The target was a transcription regulator PadR N-terminal domain-containing protein from Nocardiaceae.

Target sequence: MGSLSGSAMLDCGLLLLLAERPDHGYSLRDRLEKFGLHIHDEPGVLYRRLHVLERRGLIEHCLHRSSRGPTRKVYSATAVGMAELDNQASSLRDTFGIIRQWLIAHSDLIADDVDR

Starting minibinder sequence: MNLEELIESFEEWFDNLAAEVKKDKRNLKYFRRKFLRTAREFKRAAKNNSELTEEEVEEFEQLIFDYRMDFEDFLKKMEKLAELEELEELEEQ

The two are predicted to dock like this:
């Protein structure tokens, strides 16, 4: 899975999760982990990717006071982000097809070896 | 310095700090203090920056808060890892 860019997968995951519902960064970390996208040992990476997605116009934020104390950023997908999500799905589908072909070829290679 | 440039500067500094923590997991109190001190300096620089609106300053302060929470979780993990490594060394005897 290292050949699938970790950054690209993280960006795809973030956009998908925010398209499901707006959220703040702390909650997003838990949601990413449950989705299988682990950012555990890279502090700050979540917020850097959110910053990049916002610069690209795919997400936006509002400032929300949730309790006494610091204001929270709540992120949401934009209309441009929703369109990009469709493009990402198409691209991932193509990649999955290539992965599947590779796995079939490898399985066939193993089966030929056993028949010898 | 606009908001984007200030964020990039802070994030670059943060990456260097996180790398230092990974190299020296036994000095976490120092790294926590270094983060808090430098974060305060960044907040002051933002407040004194005539190119930033009050809303942009608030957005930058919220970014620092998010990074602080992430850093605290990272430090807890590094502390736990350092304790486990110490125990494993003792048990190899």
């Amino acid at each position: 899975m290292g050949s699938l860019s970790g950054s690209a997968m993280l960006d795809c995951g973030l956009l998908l999760l925010l398209a499901e519902r707006p959220d703040h960064g702390y909650s997003l970390r838990d949601r990413l982990e449950k989705f299988g996208l682990h950012i555990h040992d890279e502090p700050g990476v979540l917020y850097r990717r959110l910053h990049v997605l916002e610069r690209r116009g795919l997400i936006e934020h509002c400032l929300h006071r949730s309790s006494r104390g610091p204001t929270r950023k709540v992120y949401s997908a934009t209309a441009v982000g929703m369109a990009e999500l469709d493009n990402q799905a198409s691209s991932l589908r193509d990649t999955f097809g290539i992965i599947r072909q590779w796995l079939i070829a490898h399985s066939d290679l193993i089966a030929d070896d056993v028949d010898r | 310095m606009n908001l984007e440039e200030l964020i990039e500067s802070f994030e670059e500094w943060f990456d260097n700090l996180a790398a230092e923590v990974k190299k020296d997991k036994r000095n976490l109190k120092y790294f926590r203090r270094k983060f808090l001190r430098t974060a305060r300096e960044f907040k002051r620089a933002a407040k004194n920056n005539s190119e930033l609106t009050e809303e942009e300053v608030e957005e930058f302060e919220q970014l620092i808060f998010d990074y602080r929470m992430d850093f605290e979780d990272f430090l807890k993990k590094m502390e736990k890892l350092a304790e486990l490594e110490e125990l494993e060394e003792l048990e190899e005897q």

Every structure and binding effect described here was computed, and however plausible, none was measured.

We began with a candidate that combined F14W, Q62A, Y67K and K77I, and it ranked worse than the starting design. Originally, the binder's Phe14 had rested on the target's Pro43 and its Tyr67 on Gly44 and Tyr47. Its Gln62 had hydrogen-bonded to the target's backbone at Thr71 and Arg72, and its Lys77 had engaged His40 and Asp41. The candidate could not be placed reliably on the target, so we could not tell which mutation was responsible. The starting design remained our baseline, the design to beat.

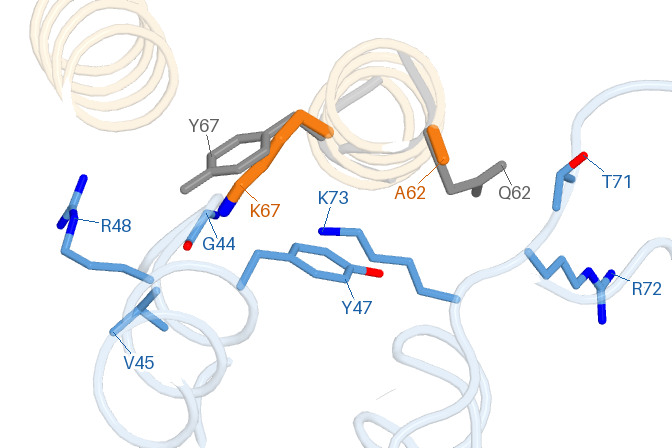
Q62A and Y67K, laid onto the earlier pose near the target's Tyr47, Thr71 and Arg72, with old side chains gray, new ones orange and target residues blue. Throughout, dashed lines are the polar contacts of just the one model drawn; the text counts only contacts that most of the models share.

With Q62S alone, the modelled interaction got much stronger. On the binder's third helix, serine kept one of glutamine's hydrogen bonds, to the backbone of the target's Thr71, and still lay against Arg72 and Lys73. Meanwhile the binder's Phe65 settled against the target's Arg72, its Asp66 formed a salt bridge with that same arginine, and its Met69 reached the target's Tyr26. The shorter side chain probably made room for its neighbors while still offering the backbone a polar partner. This became the baseline.

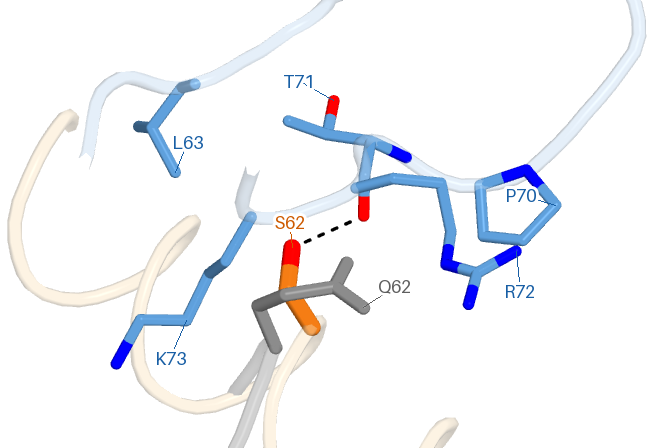
Q62S beside the target's Thr71, Arg72 and Lys73.

The pair F14L and F74K was predicted to diminish binding. Both phenylalanines had leaned on the target's Pro43. Leucine still did, but lysine exchanged that contact for a salt bridge with the target's Asp41, and the binder's Glu59 and Asp70 lost hydrogen bonds. An exposed charge pair may have been poor compensation for aromatic rings around a proline, though the mutations were not separated.

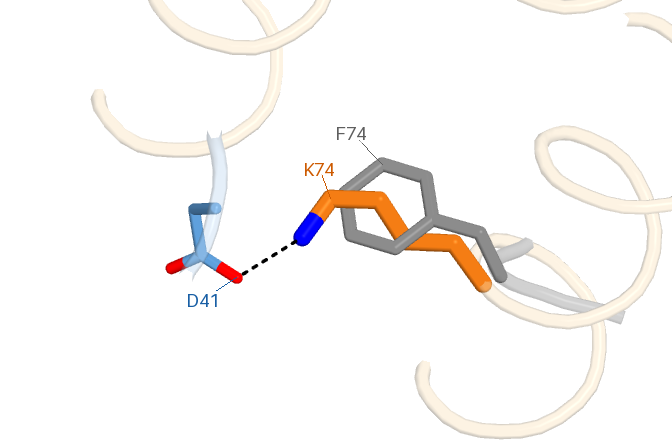
F74K near the target's Asp41, with the old binder laid onto the new pose.

E11K, on the binder's first helix, ranked far worse. Glu11 had only grazed the target's Arg48, yet with lysine there, no dependable binding geometry emerged. A likely explanation was repulsion from placing a positive charge beside that arginine.

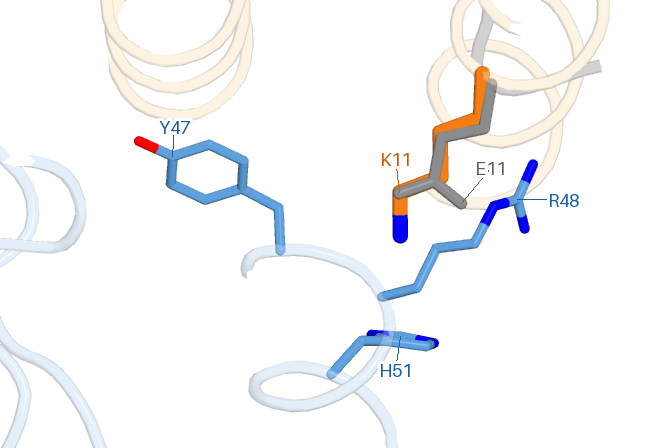
E11K near the target's Tyr47, Arg48 and His51.

E59Q was expected to hurt. The binder's Glu59 had hydrogen-bonded to the target's His61 and touched the target's Leu63. Glutamine instead lay against His61 and Lys73 and hydrogen-bonded to the lysine. Since the two side chains are nearly the same size, the result suggested that this spot preferred a negative charge, which would suit the nearby lysine.

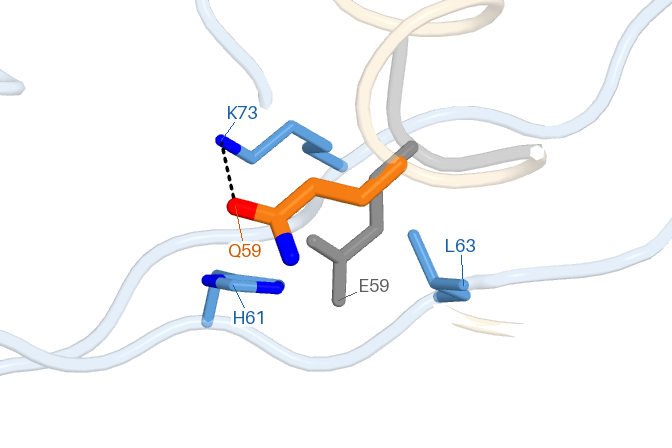
E59Q among the target's His61, Leu63 and Lys73.

When E4Q, F14L, E55N and D70S came together, the modelled interaction got weaker. Gln4 gave up the salt bridge to the target's Arg55, Leu14 stayed on Pro43, and Asn55 gained a hydrogen bond to Arg65. The binder's Asp70 had paired with the target's Arg29, bonded to the Gly44 backbone and rested on Tyr47, whereas serine offered only a hydrogen bond to Tyr47. It may have been too small for that patch, but any of the mutations could have contributed.

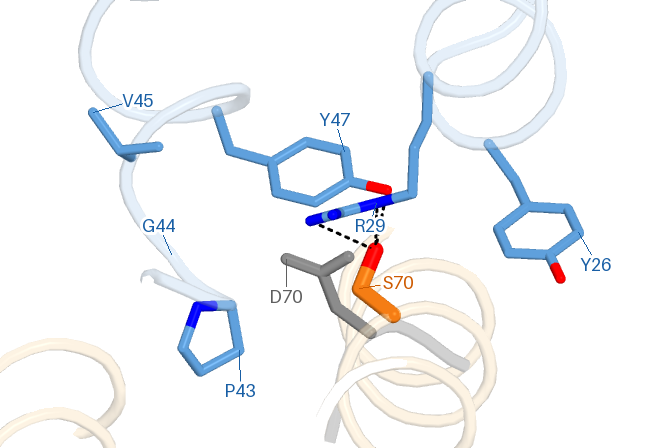
D70S near the target's Arg29, Gly44 and Tyr47.

A candidate with K22N and D66M was predicted to diminish binding sharply. The binder's Lys22 had bonded to the backbone of the target's Asp41 and paired with Glu42, while its Asp66 had touched Tyr47 and paired with Arg72. Neutral replacements could form neither salt bridge, which perhaps explained why no credible complex was found.

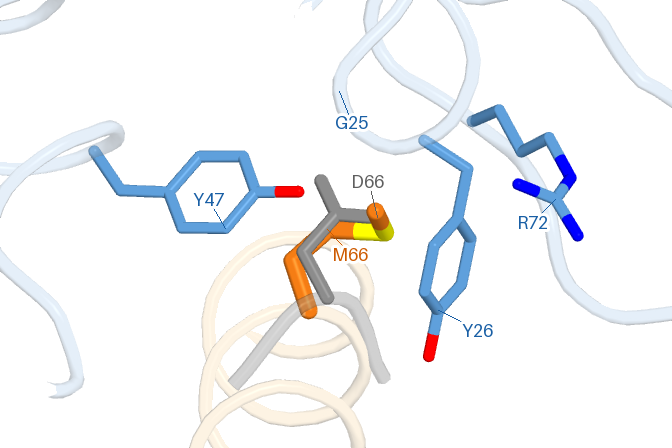
D66M near the target's Gly25, Tyr26, Tyr47 and Arg72.

D70I with K77Y was predicted to boost binding. Isoleucine surrendered aspartate's salt bridge and backbone hydrogen bond, but nestled among the target's Tyr26, Arg29, Pro43 and Tyr47. Those rings and the arginine's carbon chain offer plenty of nonpolar surface, which plausibly suited a branched hydrophobic residue. Tyr77 lay against the target's His40 and Asp41, which lysine had scarcely reached in the baseline. The binder's first helix also gained contacts with the target's Pro43, Gly44 and His51, although its Glu4 lost the salt bridge to Arg55. The mutations shared the credit, and both entered the baseline.

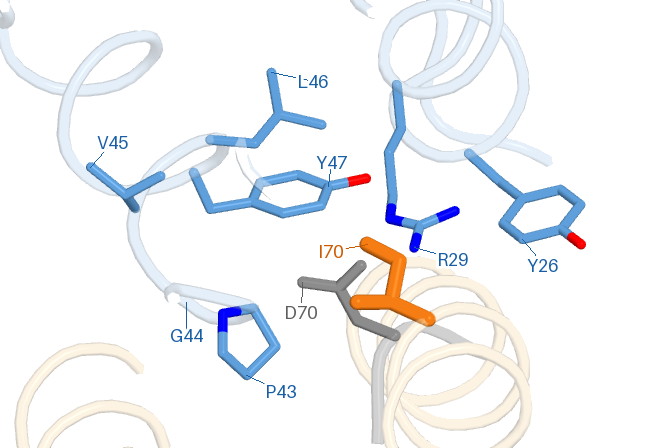
D70I among the target's Tyr26, Arg29, Pro43 and Tyr47.

I7L plus F65V ranked much worse. Binder position 7 only brushed the target's His51 with either side chain. Phe65, however, had covered the target's Pro70 and Arg72, and valine reached only the proline. The binder's Ser62 also lost its contact with Arg72, and its Asp66 lost a hydrogen bond to the target's Gly25 backbone. The likelier cause was that valine was too short to support the arginine.

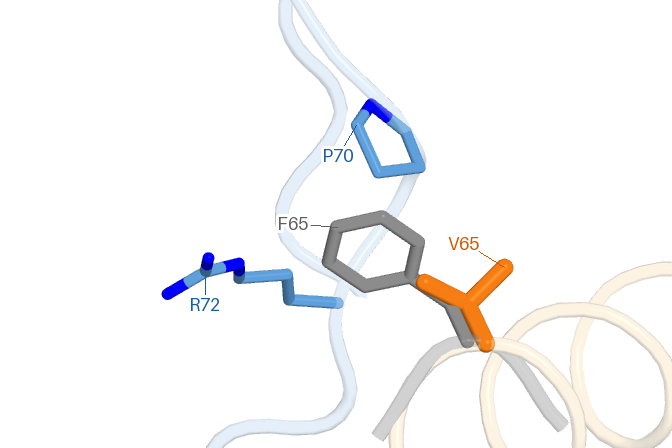
F65V beside the target's Pro70 and Arg72.

For F14Y and A18L, the modelled interaction became far weaker. The binder's Phe14 had sat on the target's Pro43 and Gly44, and its Ala18 on Pro43. Both replacements were larger, yet they hardly touched those residues, and the binder's Tyr77 came away from the target's His40. Extra bulk in a snug spot may have pushed the surfaces apart.

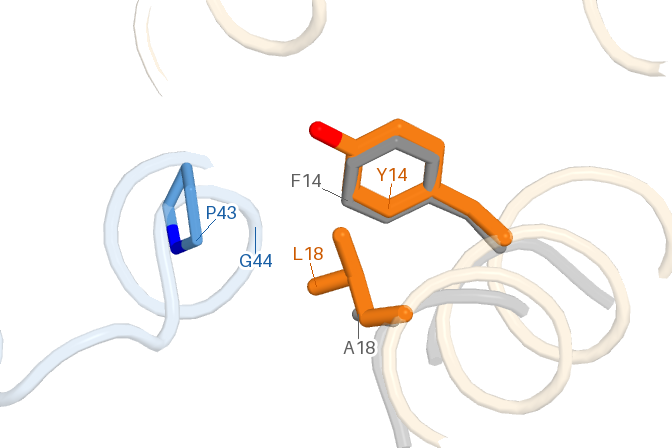
F14Y and A18L facing the target's Pro43 and Gly44.

K22L left predicted binding essentially unchanged. Leucine lost the lysine's hydrogen bond to the backbone of the target's Asp41 and made only glancing contact, so that bond apparently mattered little. This cast more suspicion on D66M in the earlier pairing with K22N, without settling the question. The baseline kept its lysine.

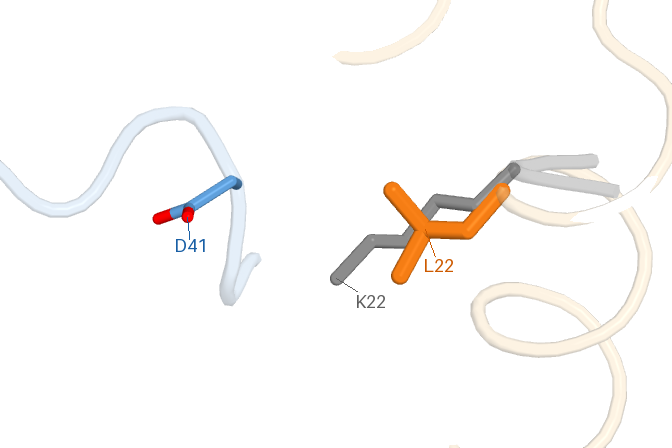
K22L near the target's Asp41.

The combination of I7V, F14K, D15N and Y67F was expected to hurt badly. The mutations at binder positions 7 and 67, near the target's His51 and Tyr47, were conservative. The others put a charge where Phe14 had covered the target's Pro43 and Gly44, and removed the acid that had paired with Arg48. These seemed the more probable culprits, but the candidate had no trustworthy placement to inspect.

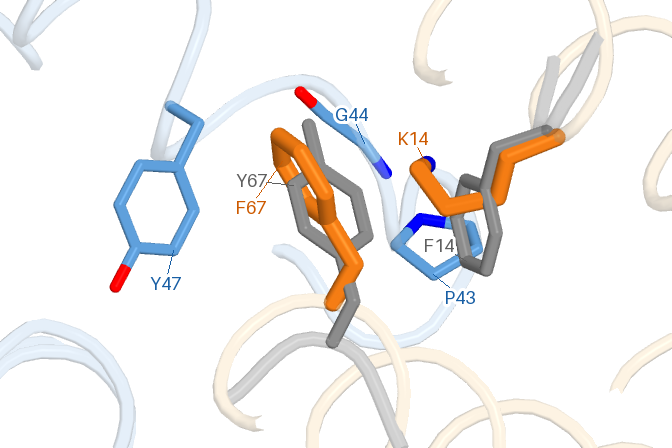
F14K and Y67F, laid onto the earlier pose near the target's Pro43, Gly44 and Tyr47.

L63I with F65L ranked about level with the baseline. The binder's Ile63 stayed on the target's Tyr47 and added Lys73, and its Leu65 spanned both Pro70 and Arg72, as phenylalanine had. Elsewhere, the binder's Asp66 gained contacts while its Glu58 lost some. Set beside the valine result, this suggested that position 65 needed reach more than an aromatic ring. Neither mutation was kept.

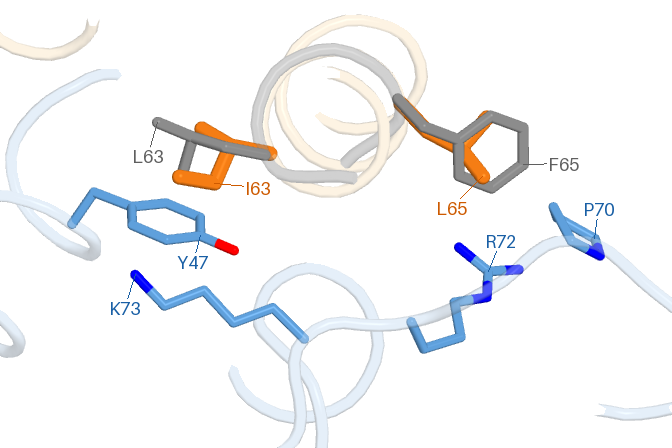
F65L and L63I near the target's Tyr47, Pro70, Arg72 and Lys73.

E11Q weakened the modelled interaction. In this baseline, the binder's Glu11 had rested on the target's His51 and hydrogen-bonded to it. Glutamine turned toward Arg48 and the Tyr47 backbone instead. The binder's Glu4 and Glu8 picked up bonds to the target's Arg55 and His51, while its Asp66 lost the one to Gly25. With gains and losses so mixed, the contacts gave no clear explanation.

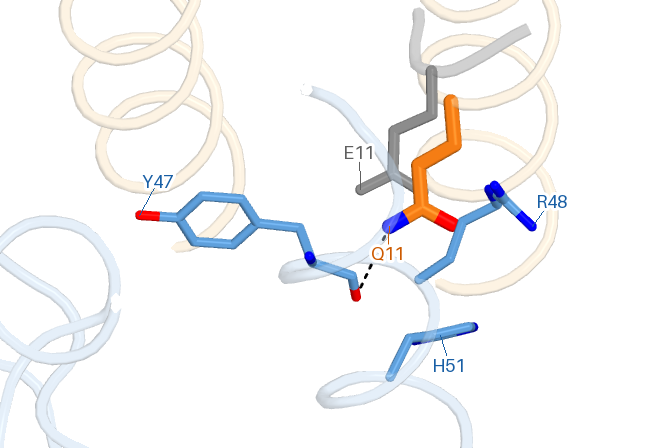
E11Q near the target's Tyr47, Arg48 and His51.

A candidate bearing E58F, L63G, M69Q and F74L ranked far below the baseline. The binder's Glu58 had paired with the target's Arg65 and bonded to Thr71, while its Leu63, Met69 and Phe74 had covered the target's Tyr47, Tyr26 and Pro43, respectively. No convincing arrangement was found for the new complex. Several contacts were disturbed at once, and glycine may also have destabilized the third helix.

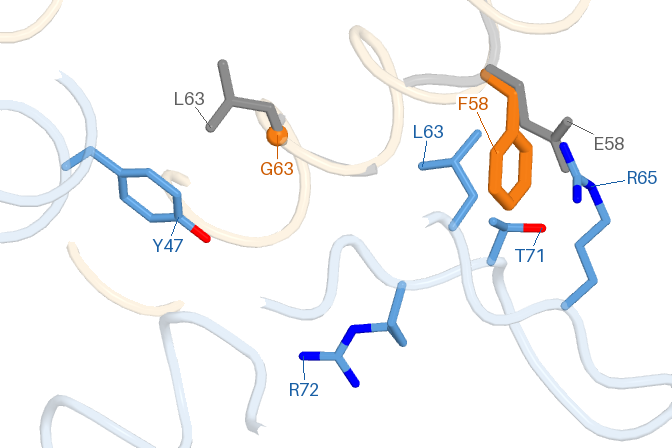
E58F and L63G, laid onto the earlier pose near the target's Tyr47, Arg65 and Thr71.

Together, E59M and Y67W were predicted to diminish binding greatly. Methionine still touched the target's Leu63 and Lys73, but lost glutamate's hydrogen bond to His61 and salt bridge with Lys73. Tryptophan stayed on the target's Tyr47 and extended to Gly44, while the binder's Glu58 and Asp66 lost contacts. The outcome echoed E59Q and again pointed to the missing acid, although tryptophan's bulk could have added to the cost.

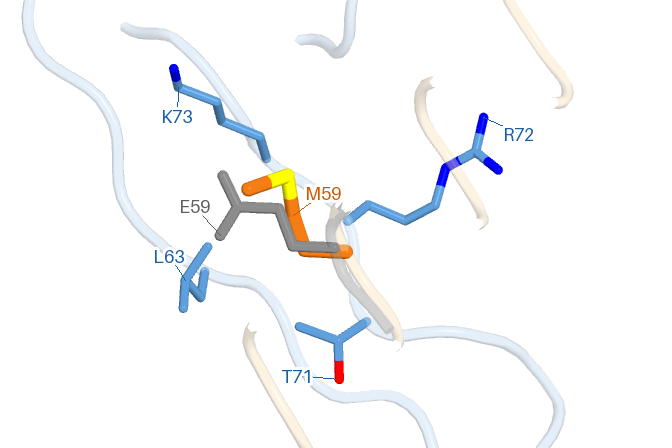
E59M near the target's Leu63 and Lys73, with the old binder laid onto the new pose.

With S62W, D66K, Y67W and Y77R, the ranking fell steeply. Tryptophans replaced the small serine beside the target's Thr71 and Arg72 and the tyrosine on Tyr47, and arginine replaced the ring on His40 and Asp41. Lysine reversed the charge of the binder's Asp66, which had bonded to the target's Gly25, Tyr47 and Arg72. Crowding and repulsion around Arg72 were reasonable guesses, but the binding geometry was too uncertain to check them.

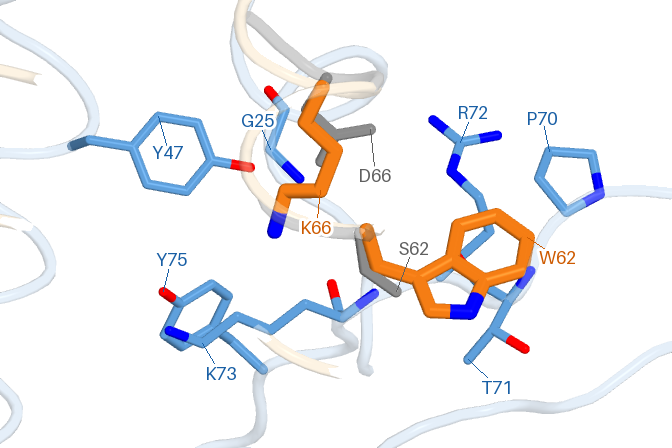
D66K and S62W, laid onto the earlier pose near the target's Gly25, Tyr47, Thr71 and Arg72.

The set E11M, E59D, Y67Q and F74W was expected to help. Met11 left the target's His51 and lay across Gly44 and Tyr47, where the binder's Ile7 also gained contact. Asp59 preserved the hydrogen bond to the target's His61 and the salt bridge with Lys73. Gln67 largely let go of the target's Tyr47, while Trp74 stayed on Pro43, reached His40 and hydrogen-bonded to its backbone, something phenylalanine's ring cannot do. These gains apparently outweighed the packing lost at binder positions 58 and 67, though no single mutation could be credited. All four were carried forward.

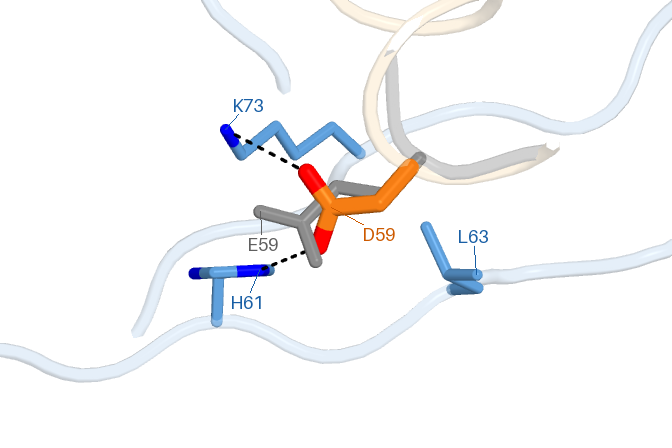
E59D among the target's His61, Leu63 and Lys73.

That candidate was the best overall. It carried E11M, E59D, Q62S, Y67Q, D70I, F74W and K77Y, ranked far better than the starting design, and had a confidently predicted interface.

Final sequence: MNLEELIESFMEWFDNLAAEVKKDKRNLKYFRRKFLRTAREFKRAAKNNSELTEEEVEDFESLIFDQRMIFEDWLKYMEKLAELEELEELEEQ

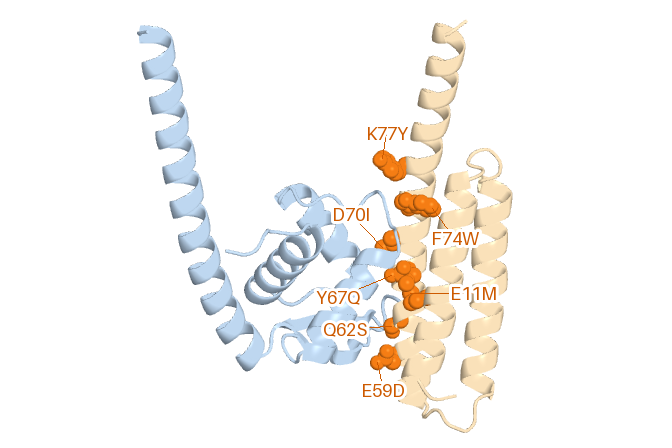
The final complex, with the target pale blue, the binder pale orange and the side chains that differ from the start shown as orange spheres.

Taken together, the predictions favored a binder whose first and third helices laid nonpolar side chains over the target's Tyr26, Pro43, Gly44 and Tyr47. In the best design, that meant Ile7, Met11, Phe14 and a small Ala18 on the first helix, and Leu63, Met69 and Ile70 on the third, with the aromatic Trp74 and Tyr77 reaching the target's His40. Most of these were judged only in combination. The clearest single gain was a small, polar serine at binder position 62, against the target's backbone at Thr71. Nearby, position 65 seemed to need a hydrophobic side chain long enough to cover the target's Pro70 and Arg72.

The predictions also favored acids facing the target's positive charges, most clearly aspartate or glutamate at binder position 59 for Lys73 and His61, and probably Asp66 for Arg72 and Asp15 for Arg48. Binder position 22 was more forgiving. They argued against lysine at binder position 11 and a neutral residue at 59 and, more tentatively, against extra bulk at 14, 18 or 62, a short side chain at 65, and lysine at 14 or 74, beside the target's Pro43.